Scientist: The target is the head-tail joining protein from Sphingomonas.

Target sequence: MGFSERRRFLVDAGFEEFGEPAEYIDVTAGTKLPVVIRRRDRDEEDRFGNVSIKSRSIIFRVRSWQVRQPQPGDLIEVSGGDLAGLYEVRPDPMLDAKGVWDCPVERRAQ

Starting nanobody: QVQLVESGGGLVQPGRSLRLSCAASGYTSSFVFMAWYRQAPGKQRELVASILDDGRTNYADSVKGRFTISRDNGKNTVYLQMNSLKPEDTAVYYCNVLLADYWGQGTQVTVSS

The predicted pose of the binder on its target:
Amino acid sequence: MGFSERRRFLVDAGFEEFGEPAEYIDVTAGTKLPVVIRRRDRDEEDRFGNVSIKSRSIIFRVRSWQVRQPQPGDLIEVSGGDLAGLYEVRPDPMLDAKGVWDCPVERRAQ
Amino acid sequence: QVQLVESGGGLVQPGRSLRLSCAASGYTSSFVFMAWYRQAPGKQRELVASILDDGRTNYADSVKGRFTISRDNGKNTVYLQMNSLKPEDTAVYYCNVLLADYWGQGTQVTVSS
Repeated sequence: MGFSERRRFLVDAGFEEFGEPAEYIDVTAGTKLPVVIRRRDRDEEDRFGNVSIKSRSIIFRVRSWQVRQPQPGDLIEVSGGDLAGLYEVRPDPMLDAKGVWDCPVERRAQ
Repeated sequence: QVQLVESGGGLVQPGRSLRLSCAASGYTSSFVFMAWYRQAPGKQRELVASILDDGRTNYADSVKGRFTISRDNGKNTVYLQMNSLKPEDTAVYYCNVLLADYWGQGTQVTVSS
């Protein structure tokens, strides 16, 4: 197994073990796609000190071989677990060296 | 469960207008994304227009400038105003919310002399 194949295999194993099933909604195309996401949190209130009463920054990780190019304004629906709910992708998704997108998201109110 | 009832279709001459309505009921999270799709015989269903609860809209290139999607947030109702209709707009029109797996029966729009 080559280096790139080993890296992808390890990424997939992590998503399989620790990921949450979800659906990625491309609002421009009007389509949806089953995906697996992993949460990576960073509480911006804690990072910059004592006061933020607005929103938390949440990062969903999505493999680029499931969603080629996440776009701000698209939606992610998580159907179960602690993360259940509807989320909007915010600027800017960032692709890492392992081929995984860090998608900033905000939870949409119901 | 979400329930969807489309209405407003009909037979009209080219250049005329129709207004479609879709009444949606069910869980409120289903109404963040509401859209109209259409399917002509022998063709795949395609997105016509979409609207989010914050007012963002998107249109297929083939209908831009002629069709307007709108919603009544108080009634969970989405509308499609179709102006300058062409024979190519002939299709069954379906509404959907958040791409639910359920599709209603749709409403037929026929544009012909």

Colleague: Every structure here, and every gain, loss or lack of change, is computed rather than measured.

Scientist: The first trial makes T28E and S29L in the binder's CDR1 and N58Y in CDR2. What happens?

Colleague: The set is predicted to be strongly deleterious, so the starting design remains the reference, our best so far. Originally, binder Thr28 grazes target Gln110 and binder Ser29 rests against it, while binder Asn58 packs against target Thr28 and hydrogen-bonds to its backbone. The variant has no reliable pose. Tyrosine may be too bulky for that target loop, but the swaps cannot be separated.

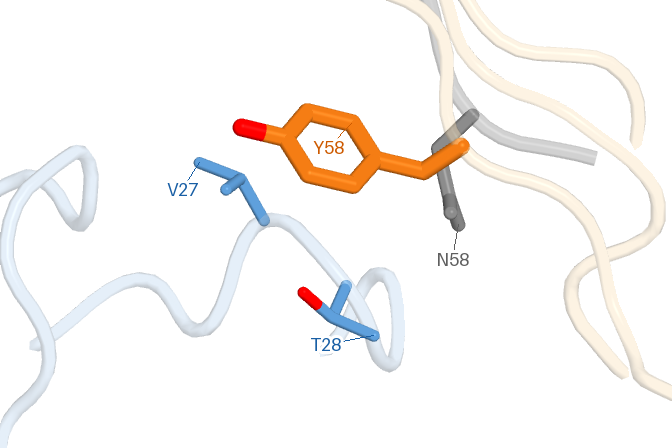
Binder swap N58Y near target Val27 and Thr28, with the old side chain gray, the new one orange and target residues blue. The close-ups each come from a single predicted structure, whose polar contacts are dashed; the text counts only contacts that most of the models share.

Scientist: What about L52F in CDR2 with L99V in CDR3?

Colleague: This pair is predicted to be beneficial and becomes the reference. Binder Leu52 has no stable contact, whereas Phe52 reaches target Val27 and Leu75, and binder Phe33 now meets that leucine too. Binder Val99 keeps leucine's packing on target Gly30, Thr31 and Lys32, and its backbone hydrogen bond to the lysine. Better hydrophobic coverage may explain the gain. Meanwhile, binder Asn58 loses its hydrogen bond, and binder Asp54 loses both a salt bridge to target Arg108 and a likely repulsion from target Glu88.

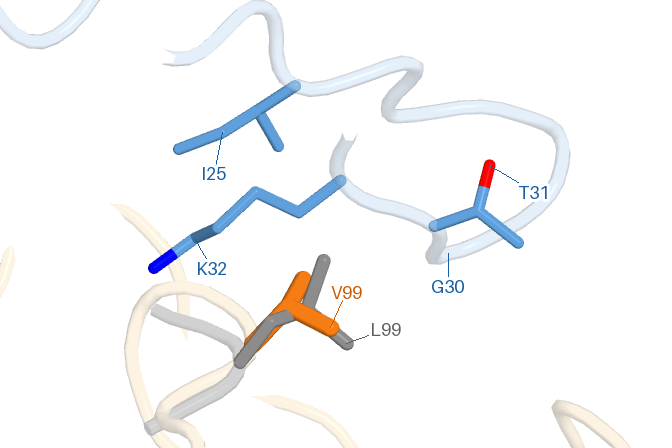
Binder swap L99V beside target Ile25, Gly30, Thr31 and Lys32.

Scientist: And F33W in CDR1 with F52M in CDR2?

Colleague: They are predicted to be beneficial, and both carry forward. Binder Trp33 keeps target Val27 and Leu75 and extends to target Gly30. Binder Met52 gives up phenylalanine's packing, only brushing target Glu88 and Arg108, while binder Asn58 regains its hydrogen bond. Perhaps the larger ring covers the patch well enough alone.

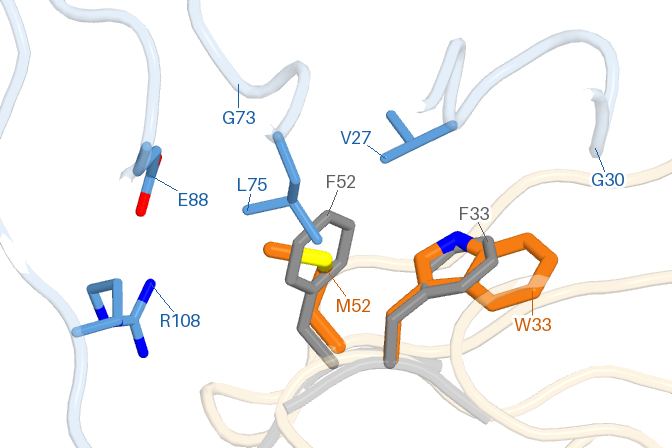
Binder swaps F33W and F52M with target Val27, Gly30, Leu75, Glu88 and Arg108.

Scientist: How do Y27D and F31H, both in CDR1, fare?

Colleague: Their effect is predicted to be neutral, and the reference stays. Neither position holds a lasting contact before or after, which probably explains it, although binder Val32 slips off target Leu75.

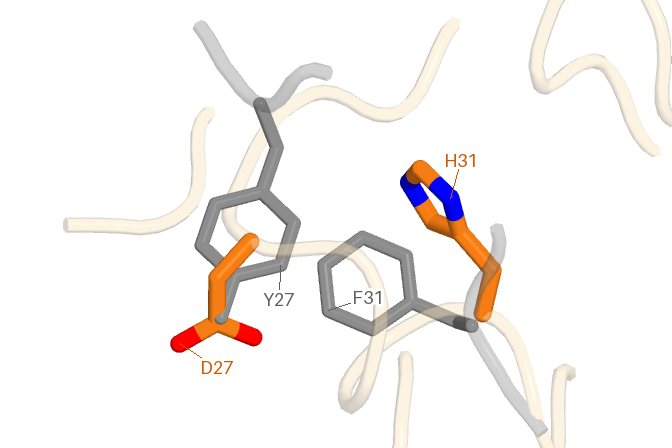
Binder swaps Y27D and F31H, with the old binder overlaid on the new pose and no target residue near enough to draw.

Scientist: What comes of S29Y and W33Y in CDR1, plus A100S in CDR3?

Colleague: The combination is predicted to be beneficial, giving a new reference. Binder Ser29 has no persistent partner by now, but Tyr29 packs against target Glu77, Leu86 and Gln110 and hydrogen-bonds to the glutamate. Binder Tyr33 loses target Gly30, keeps Val27 and Leu75, and adds a hydrogen bond to the Val27 backbone. Binder Met52 replaces Val32 against target Leu75, and binder position 100 still just skims target Lys32. The tyrosines plausibly help by pairing a packing ring with a bonding hydroxyl, though neither is tested alone.

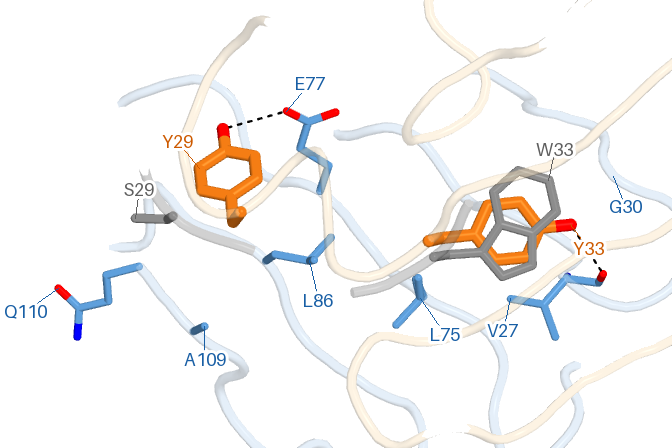
Binder swaps W33Y and S29Y with target Val27, Leu75, Glu77, Leu86 and Gln110.

Scientist: Suppose the binder takes Y29S in CDR1 and N58D in CDR2.

Colleague: That is predicted to be strongly deleterious, and neither is kept. No dependable pose emerges. Serine removes the binder's ring from target Glu77 and Leu86, and aspartate cannot donate a side-chain hydrogen bond to the target Thr28 backbone. Earlier binders dock with Ser29, so Asp58 is the likelier cause of the lost pose.

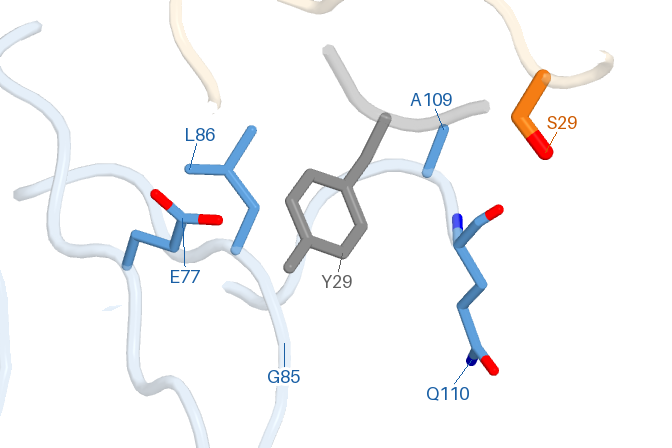
Binder swap Y29S, overlaid on the reference pose, near target Glu77, Leu86 and Gln110.

Scientist: What do Y29F and Y33R do in CDR1?

Colleague: They are predicted to be highly deleterious, leaving the reference in place. The binder loses the hydroxyls suited to bonding with target Glu77 and Val27, and cannot be placed with confidence. Charged arginine may also sit poorly on hydrophobic target Val27 and Leu75.

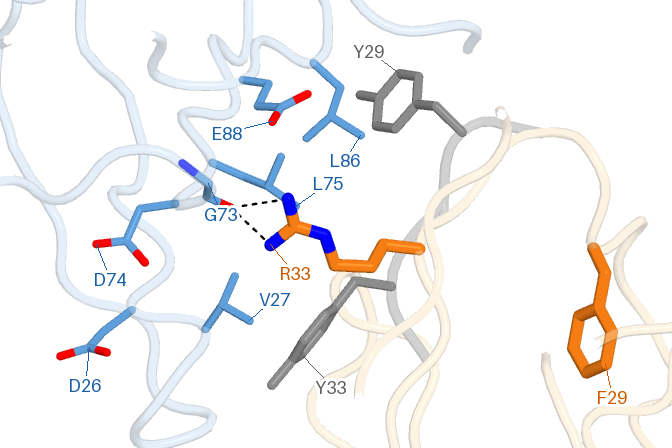
Binder swaps Y33R and Y29F with target Val27, Leu75 and Leu86.

Scientist: And Y29H with Y33H, at the same positions?

Colleague: The histidines are predicted to be strongly deleterious and are dropped. Binder His29 still hydrogen-bonds to target Glu77 but loses tyrosine's packing, and binder His33 retains only packing on target Val27. Binder Asn58 stops packing on target Thr28, and binder Arg56 approaches the like-charged target Arg90. The smaller, more polar rings seem to cover this surface poorly.

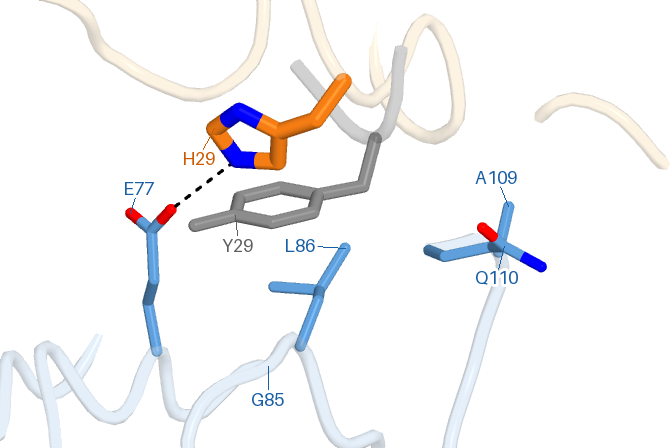
Binder swap Y29H near target Glu77, Leu86 and Gln110.

Scientist: In CDR2, how about D53A and R56F?

Colleague: A large deleterious effect is predicted, so the reference holds. There, binder Asp53 forms a salt bridge with target Arg108, and binder Arg56 forms one with target Glu88. Neither replacement is charged, and the variant has no trustworthy pose, suggesting that at least one bridge matters.

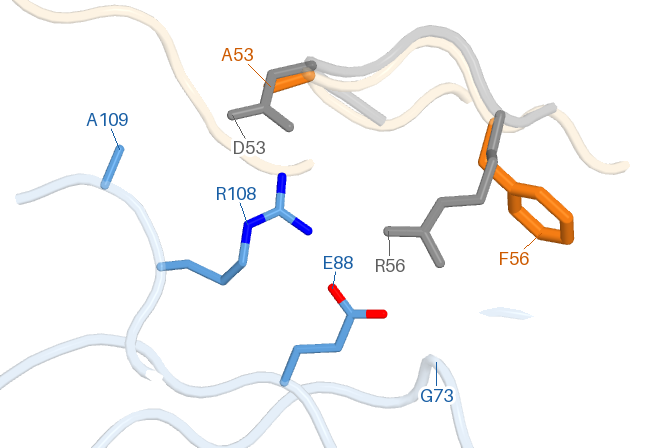
Binder swaps R56F and D53A, overlaid on the reference pose, near target Glu88 and Arg108.

Scientist: What follows from Y33N in CDR1 and S50A in CDR2?

Colleague: This trial is predicted to be strongly deleterious and is set aside. Its docking is uncertain. Binder Ser50 only brushes target Val27 in the reference, so losing the binder's Tyr33 ring over target Val27 and Leu75 is the more plausible cause.

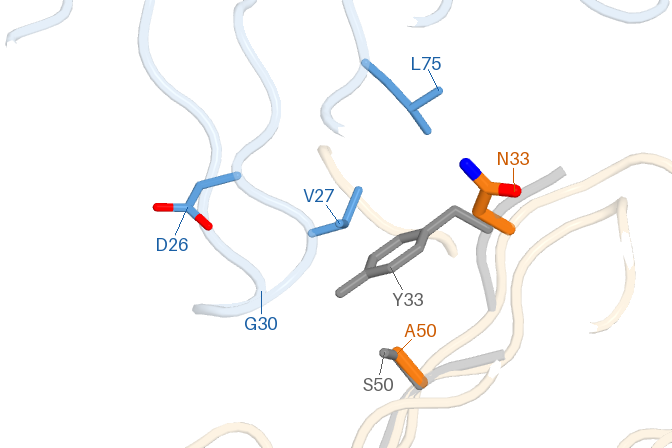
Binder swaps Y33N and S50A, overlaid on the reference pose, near target Val27 and Leu75.

Scientist: Take Y29G and Y33F in CDR1, with S100V in CDR3.

Colleague: Together they are predicted to be severely deleterious, and none is adopted. Binder Gly29 loses all of tyrosine's contacts, and binder Phe33 keeps only packing on target Val27. Binder Leu98 leaves target Leu86, and binder Val99 leaves target Gly30 and Thr31. New contacts, including backbone hydrogen bonds from binder Val100 to target Lys32 and binder Val32 to target Gln110, apparently do not compensate.

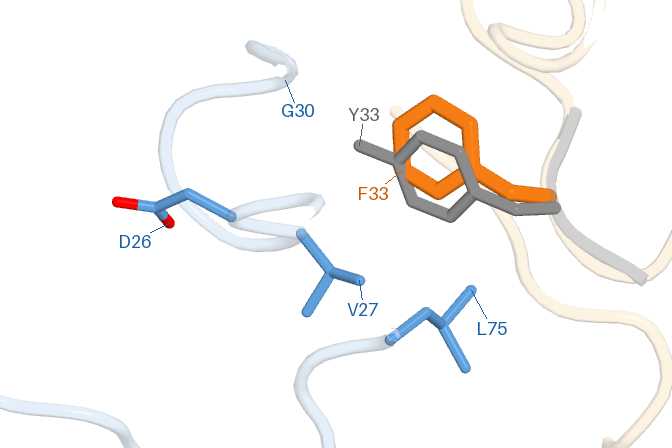
Binder swap Y33F with target Asp26, Val27, Gly30 and Leu75.

Scientist: How does D53Q in CDR2 do alongside L98V in CDR3?

Colleague: The pair is predicted to be strongly deleterious, so the reference is unchanged. Binder Gln53 loses the salt bridge to target Arg108, and the shorter binder Val98 keeps target Leu86 but misses Ile25. The disturbance appears to spread: binder Tyr29 stops packing on target Leu86 and Gln110, binder Tyr33 loses its hydrogen bond, and binder Arg56 nears target Arg90.

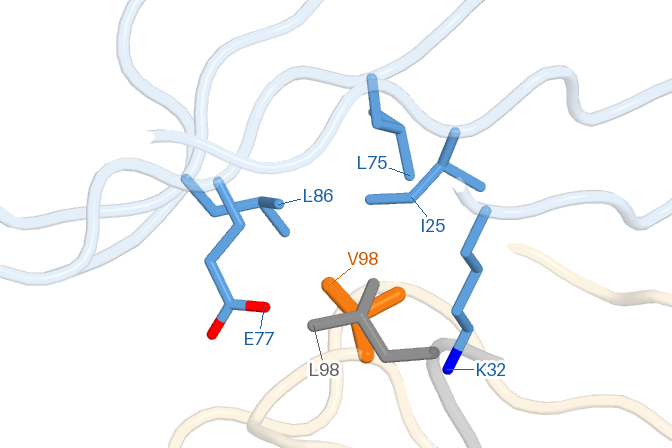
Binder swap L98V near target Ile25, Leu75 and Leu86.

Scientist: What of V32R and Y33M in CDR1, with N58S in CDR2?

Colleague: These are predicted to be highly deleterious and are discarded. In the reference, binder Val32 meets target Leu86, binder Tyr33 covers target Val27 and Leu75, and binder Asn58 holds target Thr28. With no credible new pose, the added charge, missing ring or shorter reach could each be responsible.

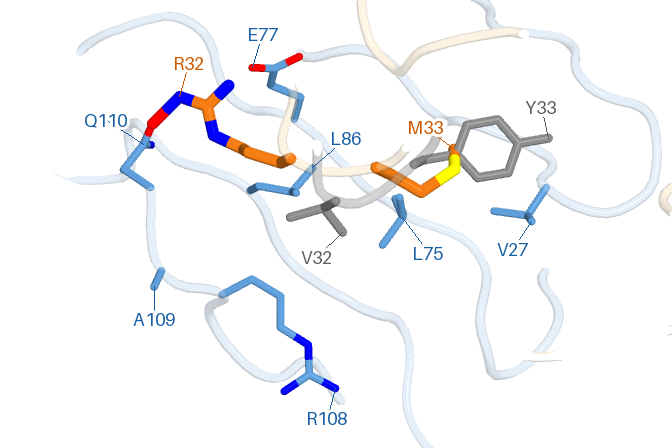
Binder swaps V32R and Y33M with target Val27, Leu75, Leu86 and Arg108.

Scientist: And S50V and R56N in CDR2, with D101E in CDR3?

Colleague: The prediction is strongly deleterious, and the reference stands. The variant's placement is unresolved. Beforehand, binder Ser50 hardly meets target Val27 and binder Asp101 has no regular partner, so suspicion falls on losing binder Arg56's salt bridge to target Glu88.

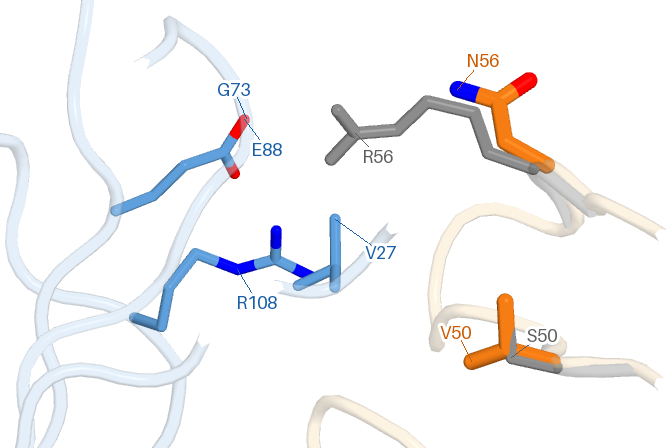
Binder swaps R56N and S50V, overlaid on the reference pose, near target Val27, Glu88 and Arg108.

Scientist: Within CDR3, what do L98D and D101V do?

Colleague: They are predicted to be severely deleterious and are not retained. Binder Leu98 lies against target Ile25 and Leu86, while binder Asp101 lacks a stable contact. Burying aspartate against those hydrophobic residues is probably costly, though there is no reliable pose to confirm it.

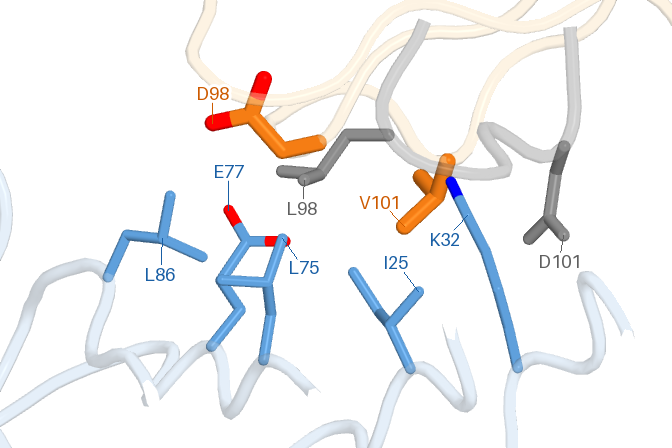
Binder swaps L98D and D101V with target Ile25, Lys32, Glu77 and Leu86.

Scientist: What about Y33G in CDR1 with M52E in CDR2?

Colleague: This variant is predicted to be strongly deleterious and does not replace the reference. No convincing pose is found. Glycine strips the binder's ring from target Val27 and Leu75, and glutamate puts a charge where methionine meets that leucine, so both may undermine the same patch.

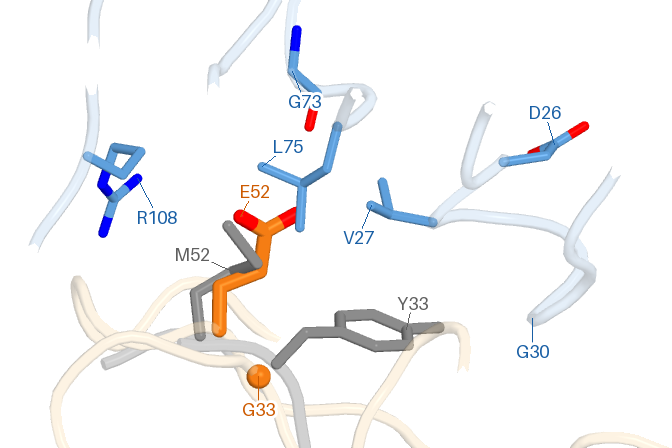
Binder swaps Y33G and M52E, overlaid on the reference pose, near target Val27, Leu75 and Arg108.

Scientist: Which design is best overall?

Colleague: The reference from the fifth trial, carrying S29Y, F33Y, L52M, L99V and A100S relative to the start. Together these are predicted to be strongly beneficial, and the interface is modelled with confidence.

Final sequence: QVQLVESGGGLVQPGRSLRLSCAASGYTYSFVYMAWYRQAPGKQRELVASIMDDGRTNYADSVKGRFTISRDNGKNTVYLQMNSLKPEDTAVYYCNVLVSDYWGQGTQVTVSS

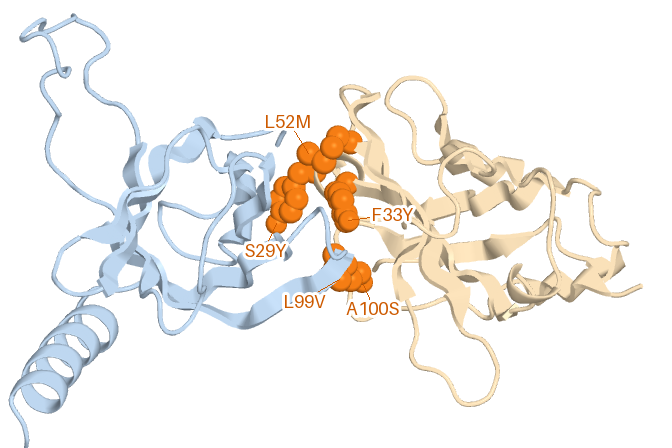
The whole final complex, with the target pale blue, the binder pale orange and side chains that differ from the start as orange spheres.

Scientist: So what does this target want from a binder?

Colleague: The predictions favor hydrophobic cover over target Ile25, Val27, Leu75 and Leu86, edged with polar bonds. On the binder, that means tyrosines at 29 and 33 to pack and hydrogen-bond, supported by nonpolar Val32, Met52 and Leu98. They also favor binder Asp53 and Arg56 opposite target Arg108 and Glu88. Binder Asn58, Val99 and framework residues Tyr37 and Leu47 hold the target stretch from Thr28 to Lys32, through packing and hydrogen bonds to its backbone.

They disfavor small or charged replacements for the tyrosines, histidines in their place, charges at binder positions 32, 52 or 98, removing the salt bridges, and replacing Asn58. Because every trial combines swaps, each single-position preference remains an inference.